The target was the AraC effector-binding domain-containing protein.

Target sequence: MVNPQIVTIPETLLVGIHTNMSLTENKTFNLFSAFMPKRKTIKNLINTDVFEICIYKDGYFKNFNPNNTFTKWATLAVKNFENIPENMESFNIESGLYAKFIYKGLPQEIGGFMGYILGTWLPNSAYILDHRPHFNVLGDSYKSNDSESEEAIFIPIKRKTS

Starting minibinder sequence: MTEEEKFILRRGLKNMAIELEIMLMVIDGKLNLPEEDPKKLEEAREYLLKFKEEIEEKMKIVKELFKEVDK

Predicted starting complex, target first:
């Protein structure tokens, strides 16, 4: 059984690029192929952690269909928006409550972990999804296939009204 | 491969693994649904089991590609 840390994440300013996609027409490879070479053009970095952000329309999780579209961003966190590169845009994650999960398993098994979070942990928790961006954070170094590799998964939550 | 290239491939492969897992969950859900018509049941089950086998084979390929990226 894996339990998240319940945390409040402060407002986070981010710069990067985005595209629309679906789970069945997934453009994540294309998105990161375009973004990663351009990372060095971003100024005023907080650090070099990569934020993968998913923005879902209202109702996306109620009538789930893998063909439904969402927006994905590839970004780095910045101190301010003073020098945004020409082909990039700003994104702001508002302060809010998150369930933070650290995934340490094999990369190919993360789909099962995501299924556990949304299908088992969340329904049995004191929380429900809040209508805010979902995001993952990957650290400065990229590791080989290693069971101790870490990806931080942030699920936007609020307490159930009961 | 450079570390940047590995990062990009790992993001793509991770998302492929998630997609395939979701498809397996949908298939397993459909295999457990009641169906009153024996003919429809047999046809649906045969199709779903064949599709499940294809998805499982793709998962094996994704696993092997992760190993290649990490070499």
């Amino acid at each position: 059984m894996v339990n998240p840390q319940i945390v409040t994440i402060p407002e986070t300013l981010l710069v990067g690029i985005h595209t629309n996609m679906s789970l069945t027409e997934n453009k994540t490879f294309n998105l990161f192929s375009a973004f990663m070479p351009k990372r060095k053009t971003i100024k005023n970095l907080i650090n070099t952690d990569v934020f993968e952000i998913c923005i879902y329309k209202d109702g996306y999780f109620k009538n789930f269909n893998p063909n439904n579209t969402f927006t994905k961003w590839a970004t780095l966190a910045v101190k301010n928006f003073e020098n945004i590169p020409e082909n990039m845009e700003s994104f702001n994650i508002e302060s809010g409550l998150y369930a933070k999960f650290i995934y340490k398993g094999l990369p190919q098994e993360i789909g099962g972990f995501m299924g556990y979070i949304l299908g088992t942990w969340l329904p049995n928790s004191a929380y429900i999804l809040d209508h805010r961006p979902h995001f993952n954070v990957l650290g400065d170094s990229y590791k080989s296939n290693d069971s101790e590799s870490e990806e931080a998964i942030f699920i936007p939550i609020k307490r159930k009204t009961s | 491969m450079t570390e940047e290239e590995k990062f990009i491939l790992r993001r793509g492969l991770k998302n492929m693994a998630i997609e395939l897992e979701i498809m397996l969950m949908v298939i397993d859900g459909k295999l457990n649904l009641p169906e009153e018509d024996p003919k429809k049941l047999e046809e649906a089950r045969e199709y779903l089991l064949k599709f499940k086998e294809e998805i499982e084979e793709k998962m094996k390929i994704v696993k092997e590609l992760f190993k290649e990226v990490d070499k």

All structures and binding outcomes described here were estimated computationally, and none was measured.

The first design introduced Leu9→Ala in the binder's first helix, where leucine lay against target Phe29. In the modelled complex, the variant bound about as favorably as the starting sequence, which remained the parent sequence. Alanine only grazed Phe29, suggesting that this hydrophobic contact contributed little.

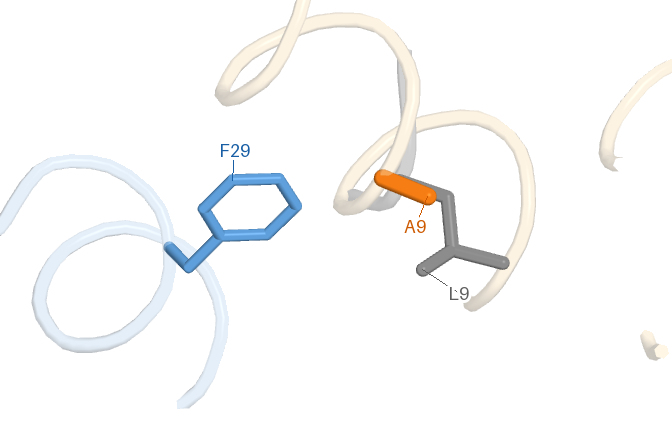
Leu9→Ala beside target Phe29, with the old side chain in gray, the new one in orange and target residues in blue. The close-ups each come from a single predicted structure, whose polar contacts are dashed; only those that persist from model to model count as bonds in the text.

Ala17→Ser added a hydroxyl to a first-helix residue in marginal contact with target Gln108. Predicted binding was preserved, and the parent sequence was kept. Serine brushed target Gln108 and Ile110 without gaining a hydrogen bond to either, while binder Phe7 lost contact with target Tyr142.

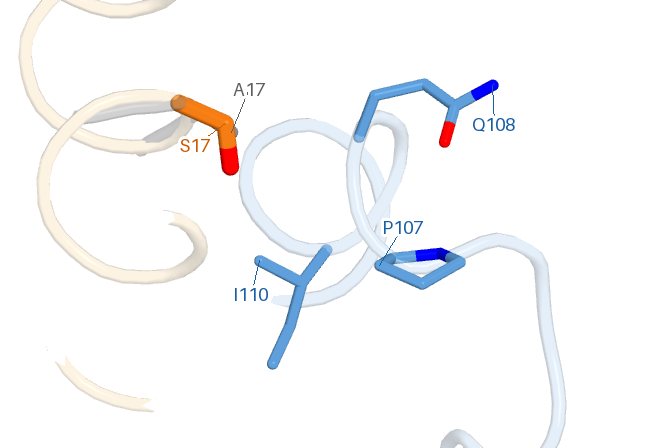
Ala17→Ser with target Pro107, Gln108 and Ile110.

Glu4→Trp replaced a glutamate near the start of the first helix that rested against target Met36 and formed a salt bridge with target Arg39. Computed binding decreased, and the substitution was dropped. The tryptophan could not be placed reliably, but losing the charge that paired with Arg39 was a plausible cause.

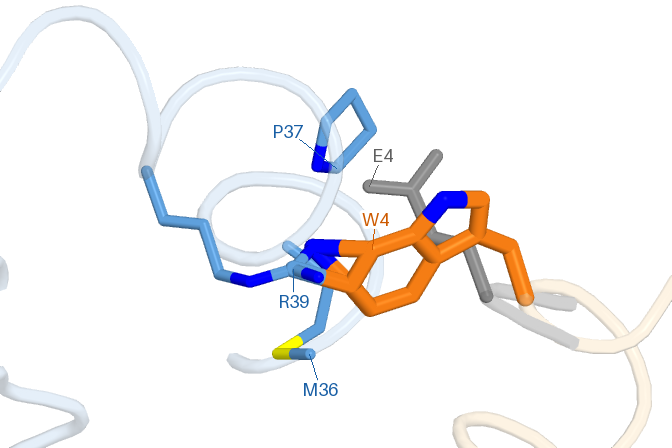
Glu4→Trp with target Met36, Pro37 and Arg39.

Glu19→Lys reversed the charge of a first-helix residue that contacted target Leu23. The variant was predicted to be about as good a binder as the parent sequence, which was retained. Lysine lay against target Thr24 instead, and binder Ile22 reached target Pro66, while binder Phe7 lost target Tyr142 and binder Asn15 lost its hydrogen bond to target Glu52. The sign of the charge appeared to matter little here.

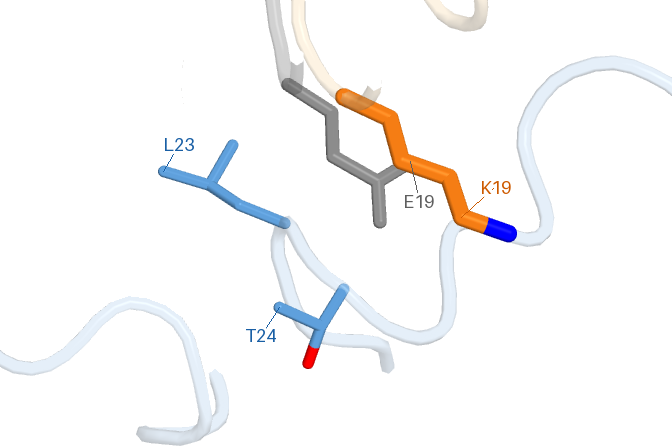
Glu19→Lys with target Leu23 and Thr24.

Glu4→Tyr put another aromatic ring in place of the glutamate that engaged target Met36 and Arg39. The predicted effect on binding was unfavorable, so glutamate stayed. The position of the tyrosine was uncertain, although its neutral hydroxyl would presumably be a poor replacement for a carboxylate opposite arginine.

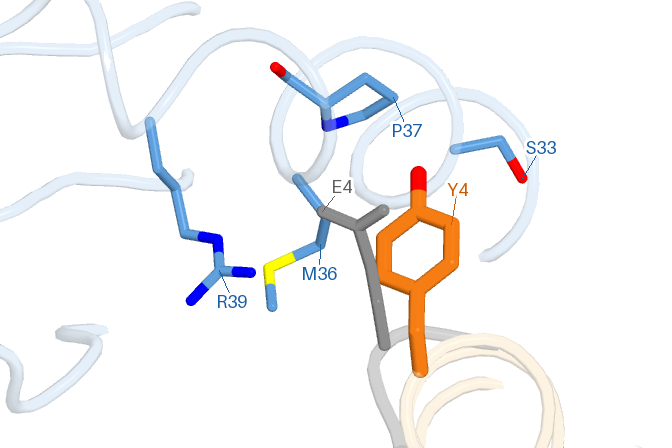
Glu4→Tyr with target Ser33, Met36, Pro37 and Arg39.

Asn15→Ser shortened a residue midway along the first helix that touched target Thr28 and hydrogen-bonded to target Glu52 and Lys72. In the modelled complex, this variant bound more favorably, and it became the parent sequence. Serine kept the Thr28 contact and made its hydrogen bonds to target Asn26 and Thr28, which may have suited a short hydroxyl side chain. Elsewhere, binder Met16 met target Phe29, and binder Lys63 formed a salt bridge with target Glu109. Binder Phe7, Ile8 and Ile18 lost contact with target Tyr142, Phe29 and Ile110, respectively.

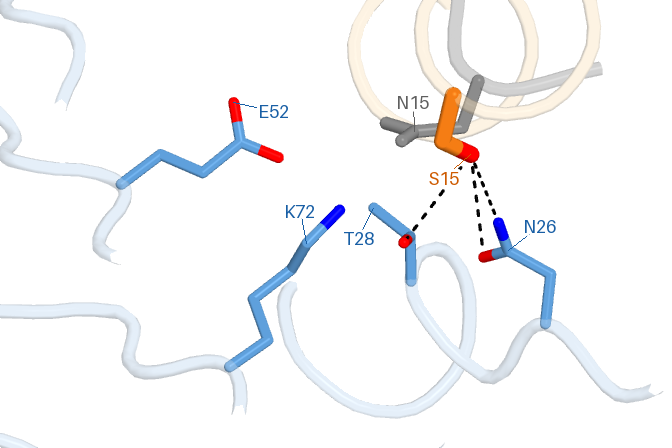
Asn15→Ser with target Asn26, Thr28, Glu52 and Lys72.

With Ser15 in place, Ala17→Ile enlarged a binder residue that now just reached target Gly111. Computed binding was essentially unchanged, and alanine was kept. Isoleucine settled against target Gln108, but the similar results for alanine, serine and isoleucine suggested a tolerant position.

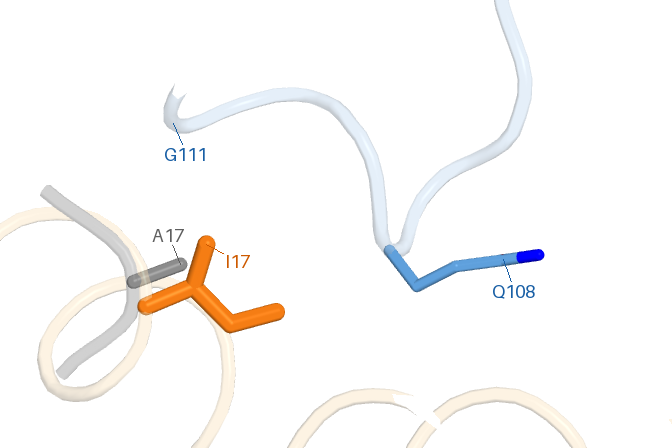
Ala17→Ile with target Gln108 and Gly111.

Lys67→Gln removed a charge near the end of the binder's second helix, where lysine skimmed target Gln108. No appreciable change in binding was predicted, and the parent sequence stood. Glutamine made an equally faint contact. The salt bridge between binder Lys63 and target Glu109 disappeared, implying that it was dispensable.

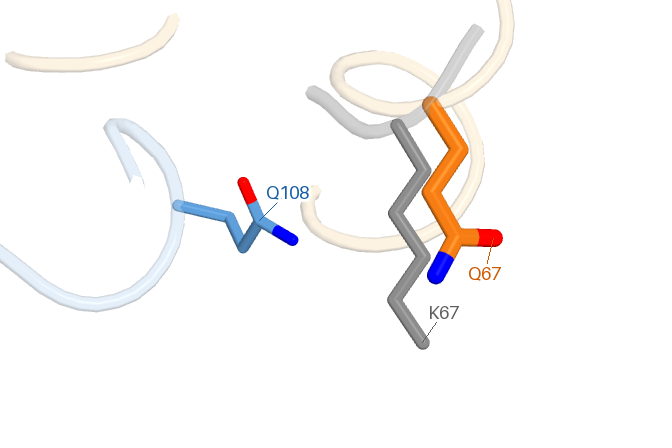
Lys67→Gln with target Gln108.

Phe7→Met replaced a first-helix ring nestled among target Phe32, Met36, Val50 and Leu138. Versus the parent sequence, the variant was predicted to be the weaker binder and was set aside. Methionine retained only the Met36 contact, probably because its narrow, flexible chain could not span this hydrophobic patch as the ring had.

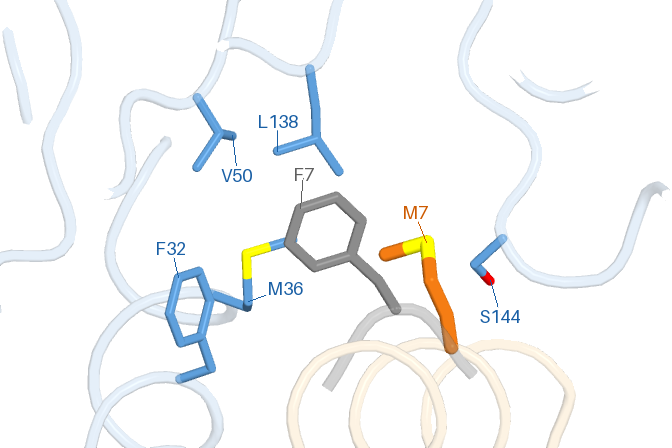
Phe7→Met with target Phe32, Met36, Val50 and Leu138.

Arg11→Trp, a helical turn further along, replaced an arginine that lay against target Phe32 and Leu138 and formed salt bridges with target Glu52 and Glu151. The computed effect on binding was strongly unfavorable, and arginine was retained. No reliable placement emerged for tryptophan. A rigid, uncharged ring was likely ill suited to a site that combined nonpolar surface with acidic side chains.

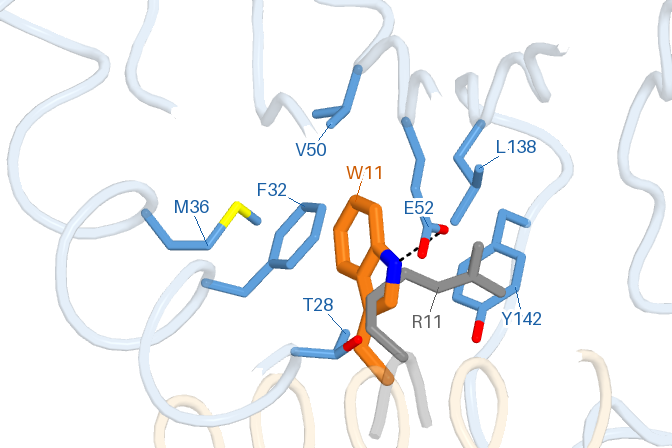
Arg11→Trp with target Phe32, Glu52, Leu138 and neighboring residues.

Phe66→Leu altered a second-helix residue that sat against target Pro107 and Gln108. In the modelled complex, the variant bound far more favorably, and it became the parent sequence, carrying Ser15 and Leu66. Leucine touched the same residues, so its own contacts did not explain the gain. Binder Lys14 gained target Pro107 but lost its salt bridge to target Glu52, binder Ile18 regained target Ile110, and binder Glu19 hydrogen-bonded to target Asn26. The smaller side chain may have let the first helix seat better.

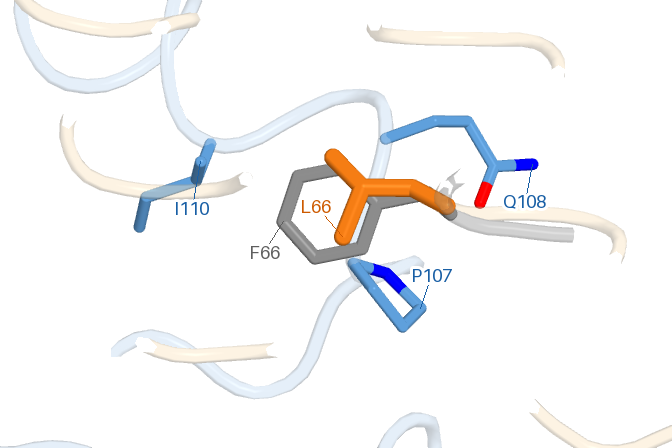
Phe66→Leu with target Pro107, Gln108 and Ile110.

Ile22→Ala trimmed a first-helix side chain that contacted target Phe64 and Leu118. Predicted binding was impaired, and isoleucine stayed. Alanine reached Phe64 but not Leu118, suggesting that hydrophobic bulk was useful here. Although binder Val26 gained target Pro66, hydrogen bonds from binder Ser15 to target Lys72 and from binder Glu19 to target Asn26, both present in the parent sequence, were lost.

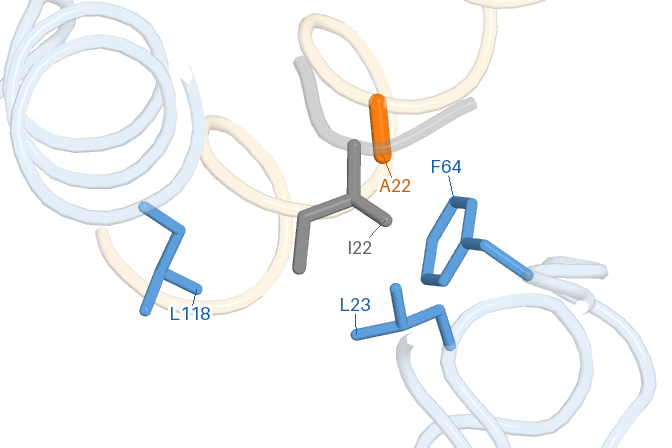
Ile22→Ala with target Leu23, Phe64 and Leu118.

Glu19→Ser shortened the binder residue that touched target Leu23 and hydrogen-bonded to target Asn26. Computed binding increased greatly, and Ser19 joined the parent sequence. Serine kept both interactions, while binder Ser15 added a backbone hydrogen bond with Asn26. Binder Ile22 and Asn32 gained target Leu23 and Pro123, respectively, whereas binder Glu21 and Met23 lost target Gly115 and Leu23. Since lysine had been neutral here, albeit in an earlier parent sequence, the benefit probably owed more to a small polar residue fitting this target loop than to removal of the negative charge.

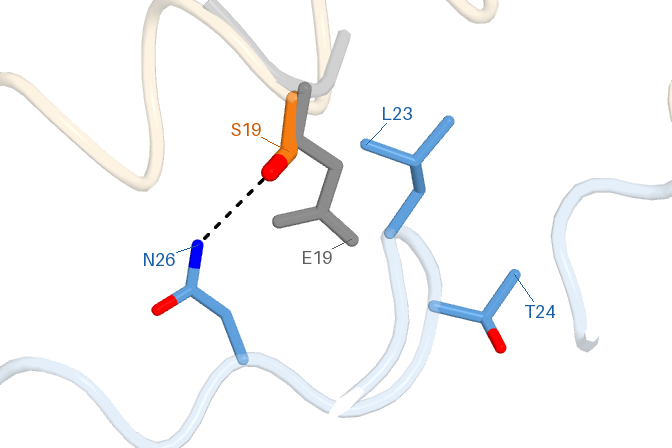
Glu19→Ser with target Leu23, Thr24 and Asn26.

Glu21→Gln neutralized a first-helix residue lying against target Gly111. The variant was predicted to bind about as well as the parent sequence and was not carried forward. Glutamine kept the contact, and binder Met16 gained one with target Asn26. The charge seemed unimportant, consistent with a partner that lacks a side chain.

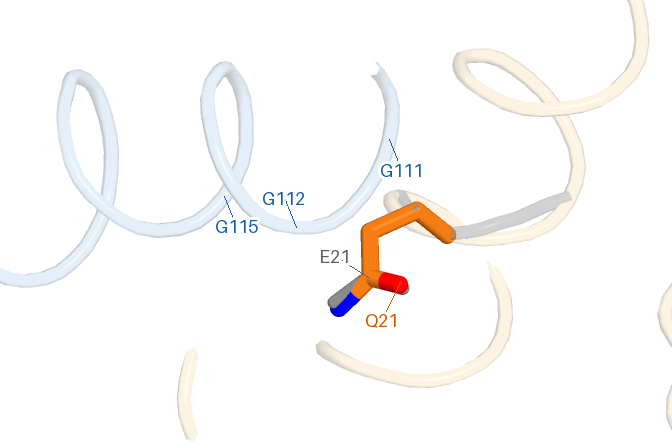
Glu21→Gln with target Gly111, Gly112 and Gly115.

Glu4→Met exchanged the binder glutamate next to target Met36 and Arg39 for a flexible, nonpolar residue. The predicted effect on binding was unfavorable, and the parent sequence was kept. Methionine contacted target Met36 and Pro37 but could not form the salt bridge. Far along the binder, loop residues Asn32, Leu33 and Pro34 lost target Pro123, Phe61 and Ile128, respectively. Together with the tryptophan and tyrosine designs, this pointed to the negative charge as the useful feature of Glu4.

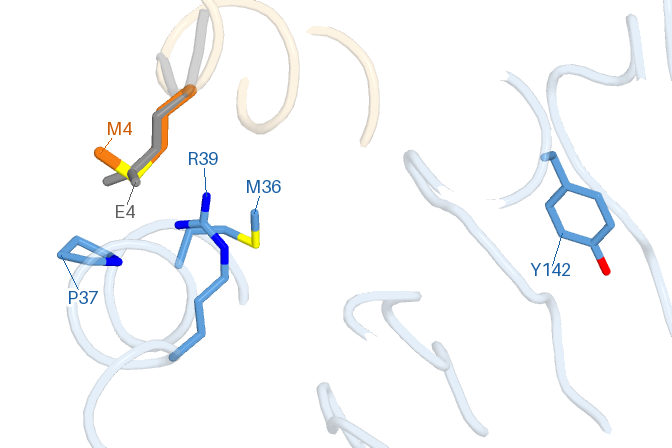
Glu4→Met with target Met36, Pro37, Arg39 and Tyr142.

Glu21→Asp shortened the binder side chain facing target Gly111 while keeping its charge. In the modelled complex, the variant bound about as favorably as the parent sequence, which was retained. Aspartate still touched Gly111, again suggesting a permissive position. Binder Ile22 lost target Phe64 and Leu118, perhaps offset by binder Leu33 reaching Phe64, and binder Pro34 shifted from target Ile128 to Leu129.

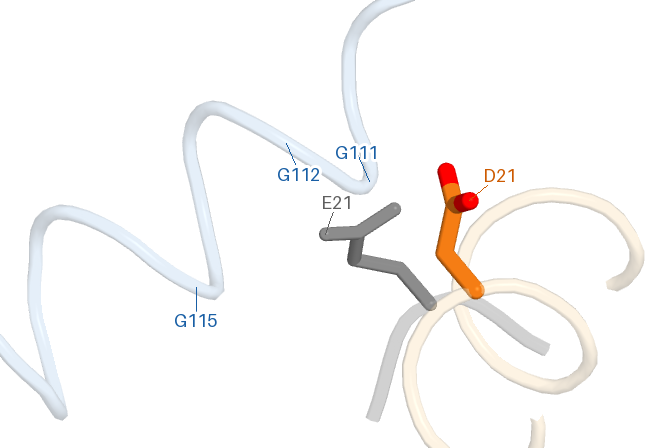
Glu21→Asp with target Gly111, Gly112 and Gly115.

Ile18→Leu changed the branching of a first-helix residue that rested on target Ile110 and Met114. Predicted binding was preserved, and isoleucine was kept. Leucine held both contacts and added target Gly111, whose backbone also hydrogen-bonded to binder Glu21. Binder Lys14 and Ala17 gained target Tyr103 and Gln108, respectively, but binder Ile22 lost target Leu23, Phe64 and Leu118. These gains and losses may have cancelled out.

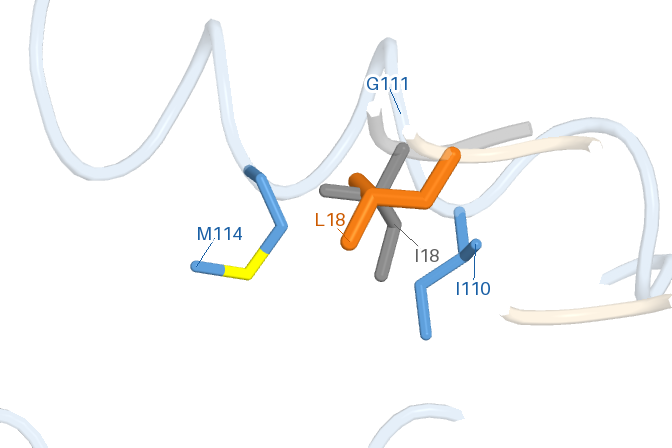
Ile18→Leu with target Ile110, Gly111 and Met114.

The best design overall combined Asn15→Ser, Glu19→Ser and Phe66→Leu. Its interface was modelled with confidence, and it was predicted to bind far better than the starting sequence.

Final sequence: MTEEEKFILRRGLKSMAISLEIMLMVIDGKLNLPEEDPKKLEEAREYLLKFKEEIEEKMKIVKELLKEVDK

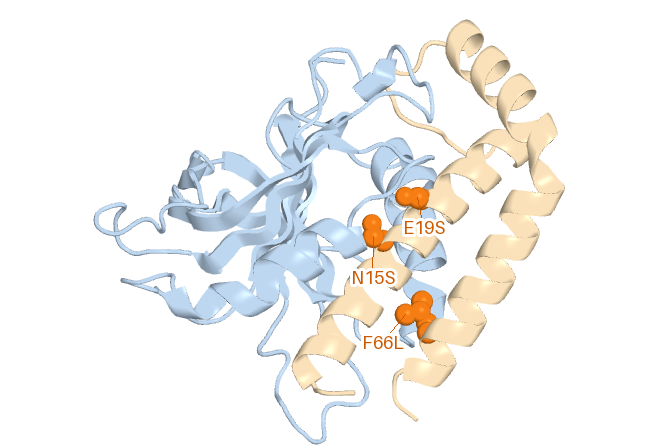
The final complex, with the target in pale blue, the binder in pale orange and the substituted side chains Ser15, Ser19 and Leu66 as orange spheres.

The predictions favored a binder whose first helix matched the target's charges and covered its hydrophobic patches. This meant glutamate at binder position 4 opposite target Arg39, and arginine at position 11 opposite target Glu52 and Glu151. It also meant phenylalanine at position 7 among target Phe32, Met36, Val50 and Leu138, and a sizeable aliphatic residue at position 22 against target Phe64 and Leu118. Small, hydrogen-bonding serines were preferred at binder positions 15 and 19, near target Asn26, and leucine was preferred to phenylalanine at position 66, beside target Pro107 and Gln108. Binder positions 9, 17, 18, 21 and 67 tolerated the substitutions tested without benefiting. The predictions disfavored bulky uncharged residues at positions 4 and 11, loss of the ring at position 7, and truncation at position 22.